Q: How does a nanobody grip a site where water-shy leucines and phenylalanines lie beside polar and acidic groups that need partners when buried? The target is a nuclear transport factor 2 family protein from Myxococcaceae.

Target sequence: MLKPLATCLMLLALAAHAAAPKPEDAVIEALHAGCEAFRTGNESLAAGFLGDGFTLTDTSGNVTTREQTLLELRNKEPRYEVFRNHDMKVRLYGDTAVVNGITSLKGVAGGKPFTSELRFTDTLIKRNGKWRLVASHVSPLPKPKEEKQGRAAPAGR

Starting nanobody: QVQLVESGGGLVQAGGSLRLSCAASGFTFSVSPMGWYRQAPGKQRELVAAIKGDGSTKYGDSVKGRFTISRGNAKNTVYLQMNSLSVEDTAVYYCARWFPLLVDARGEHIAAYWGQGTQVTVSS

In silico complex, binder last:
């Protein structure tokens, strides 16, 4: 009884001491909450996550504003089943963060299922103790091309 | 609700011209990427032309130099000017909208909304 209790207390103390949150963790948490807001179509949560002057530059170079993003979210189209950021690398510059990562998407758009993979660069600003997304730039993350040129484009792909 | 309504199709003689229009509603048009697709009988739907929110354009190889896509943001309308038409241009022409984050495995945008289409028939 004494050995298990002492070991348990020792492990709890070490875990508590080593578990001090890093500033980067708050940025990652904000990005996960933003993904969940978009996945569920929760406009109120998304509006709290997107900072003033937010822009998204998409894979075609189009720029979407905060207001346009919220309008599209209100329409609940696309319907996301998966909206997940992963492989995130956070760089902090005081109250500014730059994040590179991957967004995996799955859902339905126009009555058809889709999947999409994007590499992103996100800029966040901390205001009133909260990290807000102020810019996002995405590019496609397609499969690598096959070694042969004869990845023929058969009609049924 | 997103709505795309094509008009301006019809019968035209080879060498002639047509101008298609697509009236759009239910989304923020001025920043949305838009395009024209076509489908000839027995063929798959193919991209004809695309226009980004910033006005930059892309064309299918078979229509370059003959077709011009443009947009009138004040009227929420996309246009397709088709010149030097040939029988091979006979198809149903569809207006389409993409979503910013939806790309396929090749990195091409996935068009999610389509209009009803407008028939273009080119006679010899």
């Amino acid at each position: 009884m004494l050995k298990p209790l002492a070991t348990c207390l020792m492990l709890l103390a070490l875990a508590a001491h080593a578990a001090a949150p890093k500033p980067e963790d708050a940025v990652i948490e904000a990005l996960h909450a933003g993904c969940e807001a978009f996945r569920t179509g929760n406009e109120s949560l998304a509006a709290g996550f997107l900072g003033d002057g937010f822009t998204l530059t998409d894979t075609s170079g189009n720029v979407t504003t905060r207001e346009q993003t919220l309008l599209e979210l209100r329409n609940k189209e696309p319907r996301y089943e998966v909206f997940r950021n992963h492989d995130m690398k956070v760089r902090l510059y005081g109250d500014t963060a730059v994040v590179n990562g991957i967004t995996s998407l799955k859902g339905v758009a126009g009555g058809k299922p889709f999947t999409s993979e994007l590499r992103f660069t996100d800029t966040l600003i901390k205001r009133n103790g909260k990290w807000r997304l102020v810019a996002s730039h995405v590019s496609p993350l397609p499969k690598p091309k096959e070694e042969k040129q004869g990845r023929a484009a058969p009609a049924g792909r | 609700q997103v709505q795309l309504v094509e008009s301006g199709g019809g019968l035209v003689q080879a060498g002639g011209s047509l101008r298609l229009s697509c009236a759009a509603s239910g989304f923020t048009f001025s920043v949305s990427p838009m395009g024209w697709y076509r489908q000839a009988p027995g063929k798959q739907r193919e991209l004809v032309a695309a226009i980004k929110g910033d006005g930059s354009t892309k064309y299918g190889d078979s229509v370059k130099g003959r077709f011009t896509i443009s947009r009138g943001n004040a009227k929420n309308t996309v246009y397709l000017q088709m010149n030097s038409l040939s029988v091979e241009d006979t198809a149903v022409y569809y207006c389409a909208r993409w979503f910013p984050l939806l790309v396929d495995a090749r990195g091409e945008h996935i068009a999610a909304y389509w209009g009803q289409g407008t028939q273009v028939t080119v006679s010899s």

A: It has to cover the nonpolar surface while replacing the hydrogen bonds that polar groups lose with water. Every structure and outcome here is a computed prediction, not a laboratory measurement. Numbering runs sequentially along each chain, without an antibody scheme.

Q: In the binder's CDR3 loop, Leu102 rests against the target's Pro78 and Phe114. Does L102R compromise binding relative to the start?

A: Yes, severely, by prediction. The candidate has no reliable placement, so its contacts are unknown. A charged group probably suits those nonpolar rings poorly.

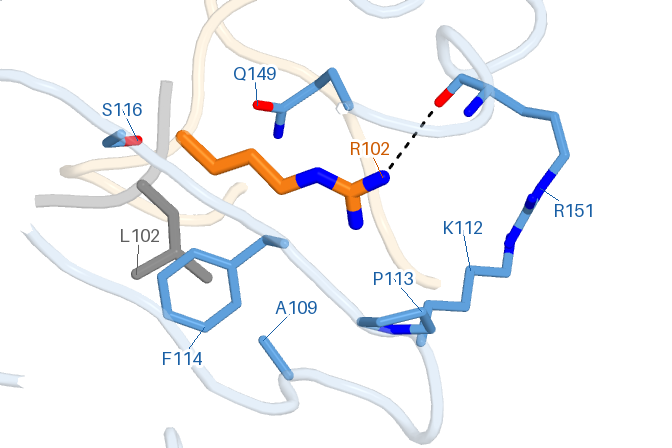
L102R near target Ala109, Lys112 and Phe114, with the old side chain gray, the new one orange and target residues blue. Dashes in these pictures mark polar contacts in a single prediction; the discussion ignores those that don't recur across predictions.

Q: Binder Val103 touches target Thr59 and Pro140 and makes a backbone hydrogen bond to Ser116, while binder Gly107 grazes Pro140. Assuming V103L+G107L were built, would it beat the start?

A: Probably not; it is predicted to fall far short, with no dependable binding geometry. Added bulk may crowd the loop, but neither mutation can be blamed alone.

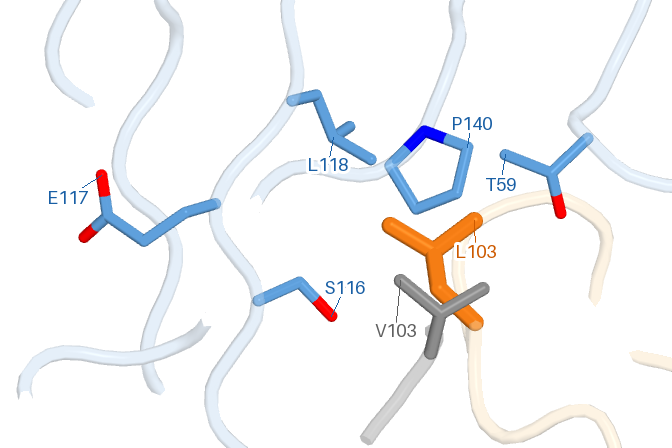
V103L among target Thr59, Ser116, Leu118 and Pro140.

Q: Would G107S alone, at that glycine by the target's Pro140, be an affinity-maturing change?

A: No, predicted affinity erodes sharply, and the placement is uncertain. Since even serine is costly, CDR3 may need glycine's tiny size or backbone freedom here.

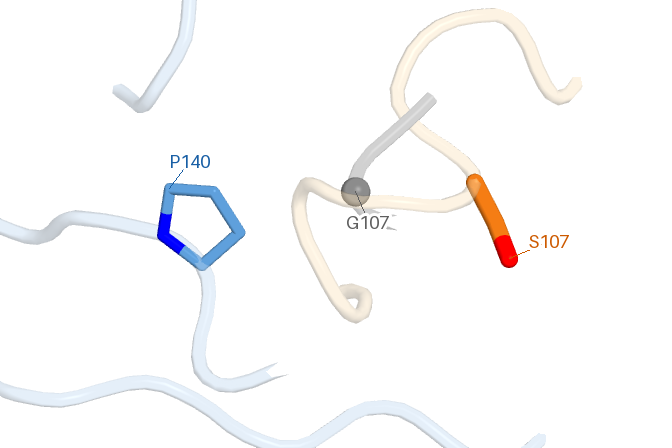
G107S beside target Pro140, with the variant laid onto the earlier pose.

Q: His109 in CDR3 hydrogen-bonds to the target's Thr59 and Ser60. Tell me plainly whether H109E helps or harms binding.

A: It harms predicted binding. No trustworthy arrangement emerges, but glutamate may lose those bonds and repel the target's nearby Asp58.

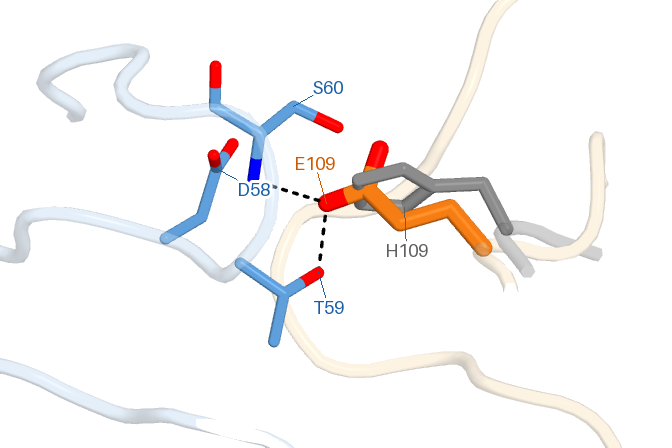
H109E with target Asp58, Thr59 and Ser60.

Q: Val31 in CDR1 touches target Gln68. Leu101 in CDR3 nestles among target Leu56, Phe83, Leu105, Leu118 and Val138, its backbone bonding to Ser116. Is V31L+L101G stronger or weaker than the start?

A: Weaker, as modelled, and without a clear docking position. Emptying that hydrophobic pocket is a plausible cause, though the pair doesn't isolate it.

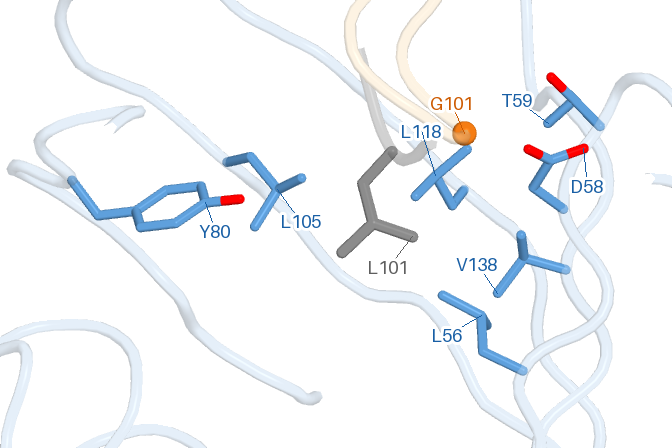
L101G laid onto the earlier pose, amid target Leu56, Leu105, Leu118 and Val138.

Q: Ser32 in CDR1 brushes target Glu72, and binder Val103 still meets target Thr59 and Pro140. Were the binder to carry S32K+V103S, how would it fare?

A: Likely worse than the start, which remains the working design. The model is too unsure of the complex to support a new salt bridge. Serine may sacrifice valine's nonpolar contact, but either mutation could be responsible.

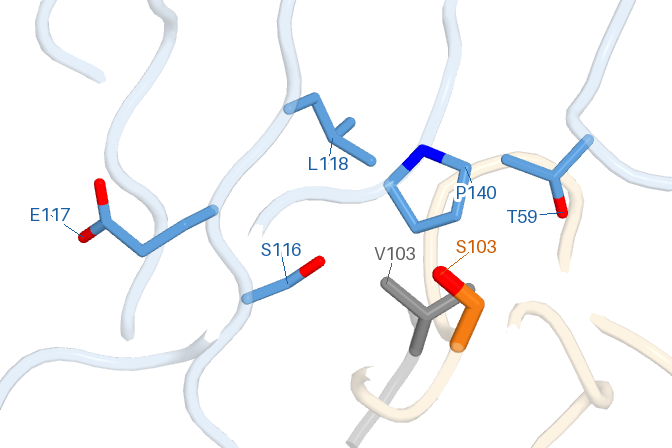
V103S near target Thr59, Ser116, Leu118 and Pro140.

Q: Lys52 in CDR2 hydrogen-bonds to the target's Ser60 backbone and lies against Ser60 and Asn62. Phe99 in CDR3 contacts target Glu77, Pro78 and Ala109. Does K52R+F99L compromise binding?

A: No, it's a predicted improvement, and becomes the working design. Arg52 keeps the hydrogen bond and the Asn62 contact, while Leu99 retains only Pro78. The binder shifts: its Val103 gains packing against target Ser116 and Leu118, its Leu102 leaves Pro78, and its Ala112 eases off Ala109. Better seating of CDR3 may explain the gain, which belongs to the pair.

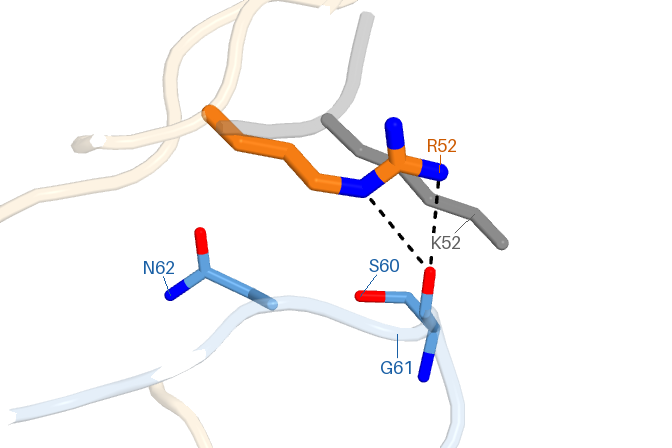
K52R beside target Ser60, Gly61 and Asn62.

Q: Thr28 in CDR1 now hydrogen-bonds to target Asn75. If T28L were built, would it beat the working design?

A: Most likely, yes, and it is carried forward. The modelled binder shifts again, laying Leu28 along Glu67 and Gln68 in a target helix, with a backbone hydrogen bond to Gln68. Binder Pro100 also gains target Leu56 and Thr64. Leucine probably exploits the carbon stems of those polar helix residues.

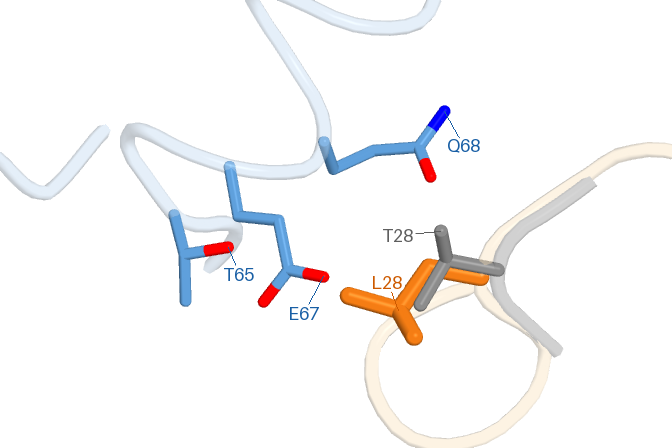
T28L near target Thr65, Glu67 and Gln68, with the old binder laid onto the new pose.

Q: Lys58 in CDR2 has no lasting contact with the target. Would K58N mature affinity?

A: No, predicted affinity stays about flat, so lysine stays. Asparagine makes no consistent contact either, which probably explains the indifference.

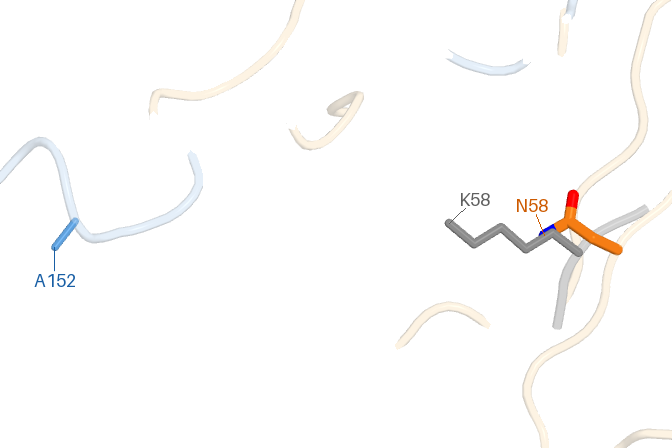
K58N with target Ala152.

Q: Binder Leu102 now leans on target Phe114. Plainly, does L102W help or harm?

A: It harms predicted binding. Tryptophan keeps Phe114 and reaches target Lys112, while binder Pro100 and His109 pick up target Asp58 and Thr59, respectively. The added contacts don't explain the loss; perhaps this spot fits leucine better than larger side chains.

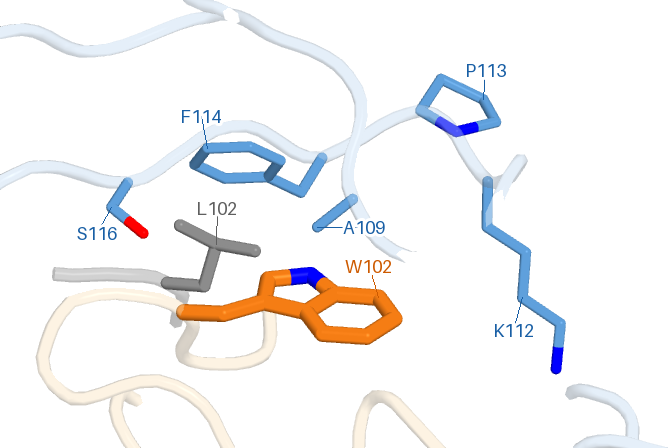
L102W alongside target Lys112 and Phe114.

Q: Binder Leu28 lies along target Glu67 and Gln68, and Ala112 in CDR3 skims target Ala109 and Gly110. Is L28T+A112M stronger or weaker than the working design?

A: Much weaker, by prediction. Thr28 meets target Leu71 and Met112 presses on Ala109, but the binder moves and its Val103 loses packing with Ser116 and Leu118. Undoing the favorable leucine probably contributes; methionine's share is unclear.

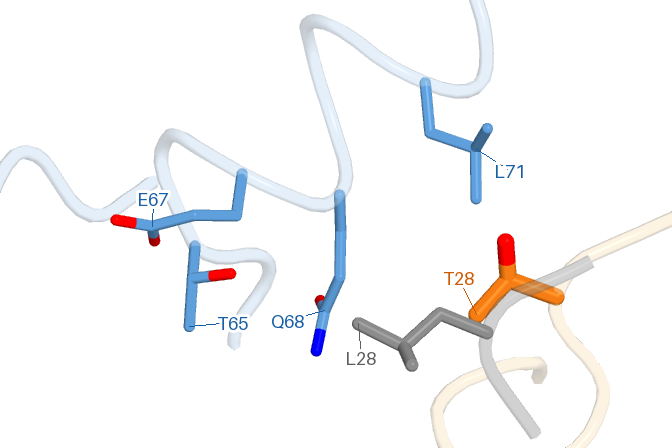
L28T with target Glu67, Gln68 and Leu71.

Q: Were the binder to carry only L28S, replacing that same leucine against the helix, how would it fare?

A: Likely worse than the working design. Ser28 hardly reaches target Leu71, and despite new contacts elsewhere in CDR3, Val103 loses the same packing. This suggests Leu28 helps position the whole binder in a way small polar residues don't.

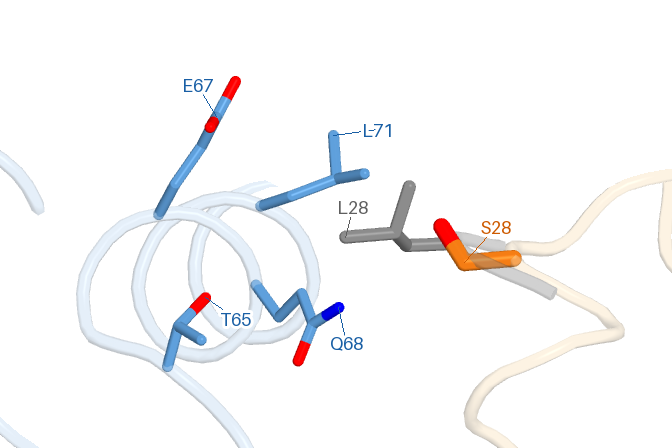
L28S near target Glu67, Gln68 and Leu71.

Q: Binder Val31 touches target Gln68 and bonds through its backbone to Asn62. Arg106 in CDR3 only brushes target Pro142 and Lys145. Does V31L+R106S compromise binding?

A: Yes, predicted binding suffers. Leu31 keeps just a glancing contact with Asn62, and Ser106 has no stable partner. Leucine may fit valine's space poorly, although no candidate tests it alone.

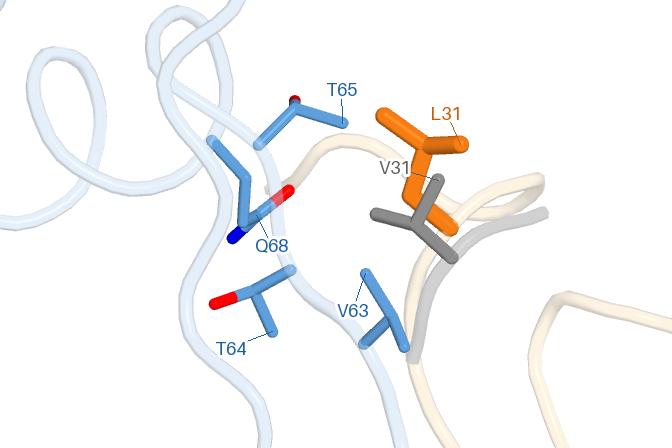
V31L beside target Val63, Thr64, Thr65 and Gln68.

Q: Pro33 in CDR1 sits against target Asn62. Assuming P33L were built, would it beat the working design?

A: Most likely, yes, by a large predicted margin, and the mutation is kept. Leu33 touches the same Asn62, so the contacts alone don't explain it. Leucine may fill the space better or relieve proline's backbone constraint.

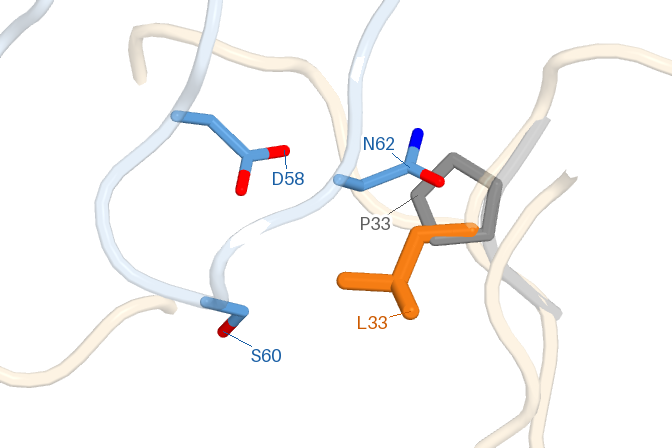
P33L with target Asp58, Ser60 and Asn62.

Q: With binder Leu33 now against Asn62, would L33T count as affinity-maturing?

A: No, computed affinity drops steeply. Thr33 hydrogen-bonds to Asn62, while binder His109 trades its bond to target Ser60 for one to Thr59 and loses contact with Asp58. A hydrogen bond must repay the cost of shedding water, and this one apparently can't replace leucine's packing.

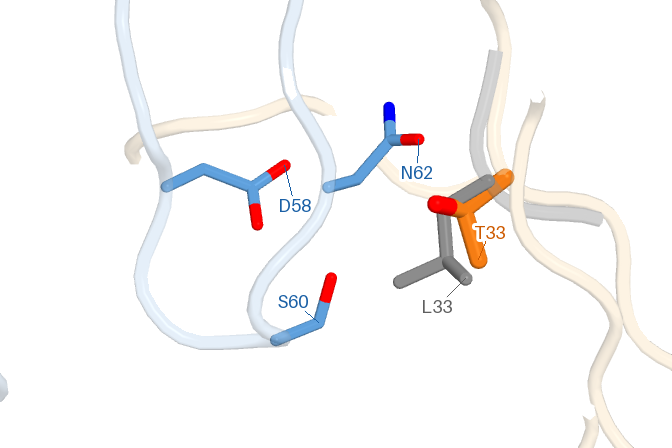
L33T near target Asp58, Ser60 and Asn62.

Q: Binder Arg52 bonds to the target's Ser60 backbone and touches Asn62. Tell me plainly whether R52M helps or harms.

A: Neither, really, in the prediction, so arginine stays. Methionine lies against target Gly61 and Asn62 without that bond, suggesting packing can substitute for it and positive charge is dispensable.

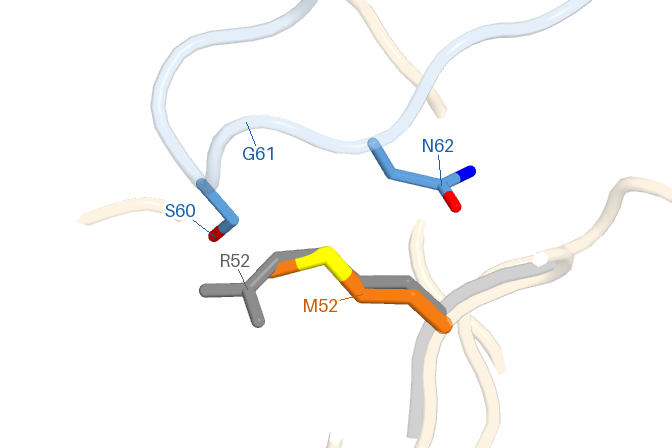
R52M beside target Ser60, Gly61 and Asn62.

Q: Which design comes out best overall?

A: The one carrying T28L+P33L+K52R+F99L, with a confidently modelled interface and far better predicted binding than the start.

Its sequence: QVQLVESGGGLVQAGGSLRLSCAASGFLFSVSLMGWYRQAPGKQRELVAAIRGDGSTKYGDSVKGRFTISRGNAKNTVYLQMNSLSVEDTAVYYCARWLPLLVDARGEHIAAYWGQGTQVTVSS

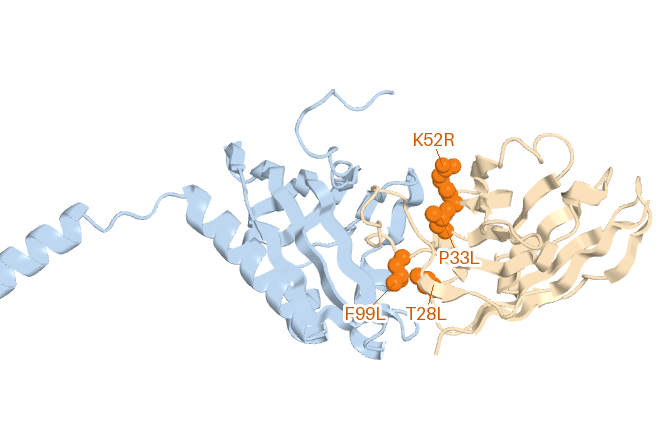
The whole final complex, with the target pale blue, the binder pale orange and side chains that differ from the start as orange spheres.

Q: What does this target want from a binder?

A: The predictions favor a nonpolar CDR3 core: Leu101 in the hydrophobic pocket, Leu102 against target Phe114, and Val103 against Leu118 and Pro140, with backbone bonds to Ser116. They favor leucines at binder positions 28 and 33, even though their target neighbors are polar. Around these, the best model keeps Val31, Gly107, His109 by target Ser60, and an untested salt bridge from binder Arg97 to target Glu72. Binder position 52 accepts arginine or methionine, and 58 lysine or asparagine.

They disfavor arginine or tryptophan at 102, glutamate at 109, even a small side chain like serine's at 107, and small polar residues at 28 or 33. An extra contact or hydrogen bond is no guarantee of better predicted binding; side chains that fit and keep CDR3 seated appear to matter more.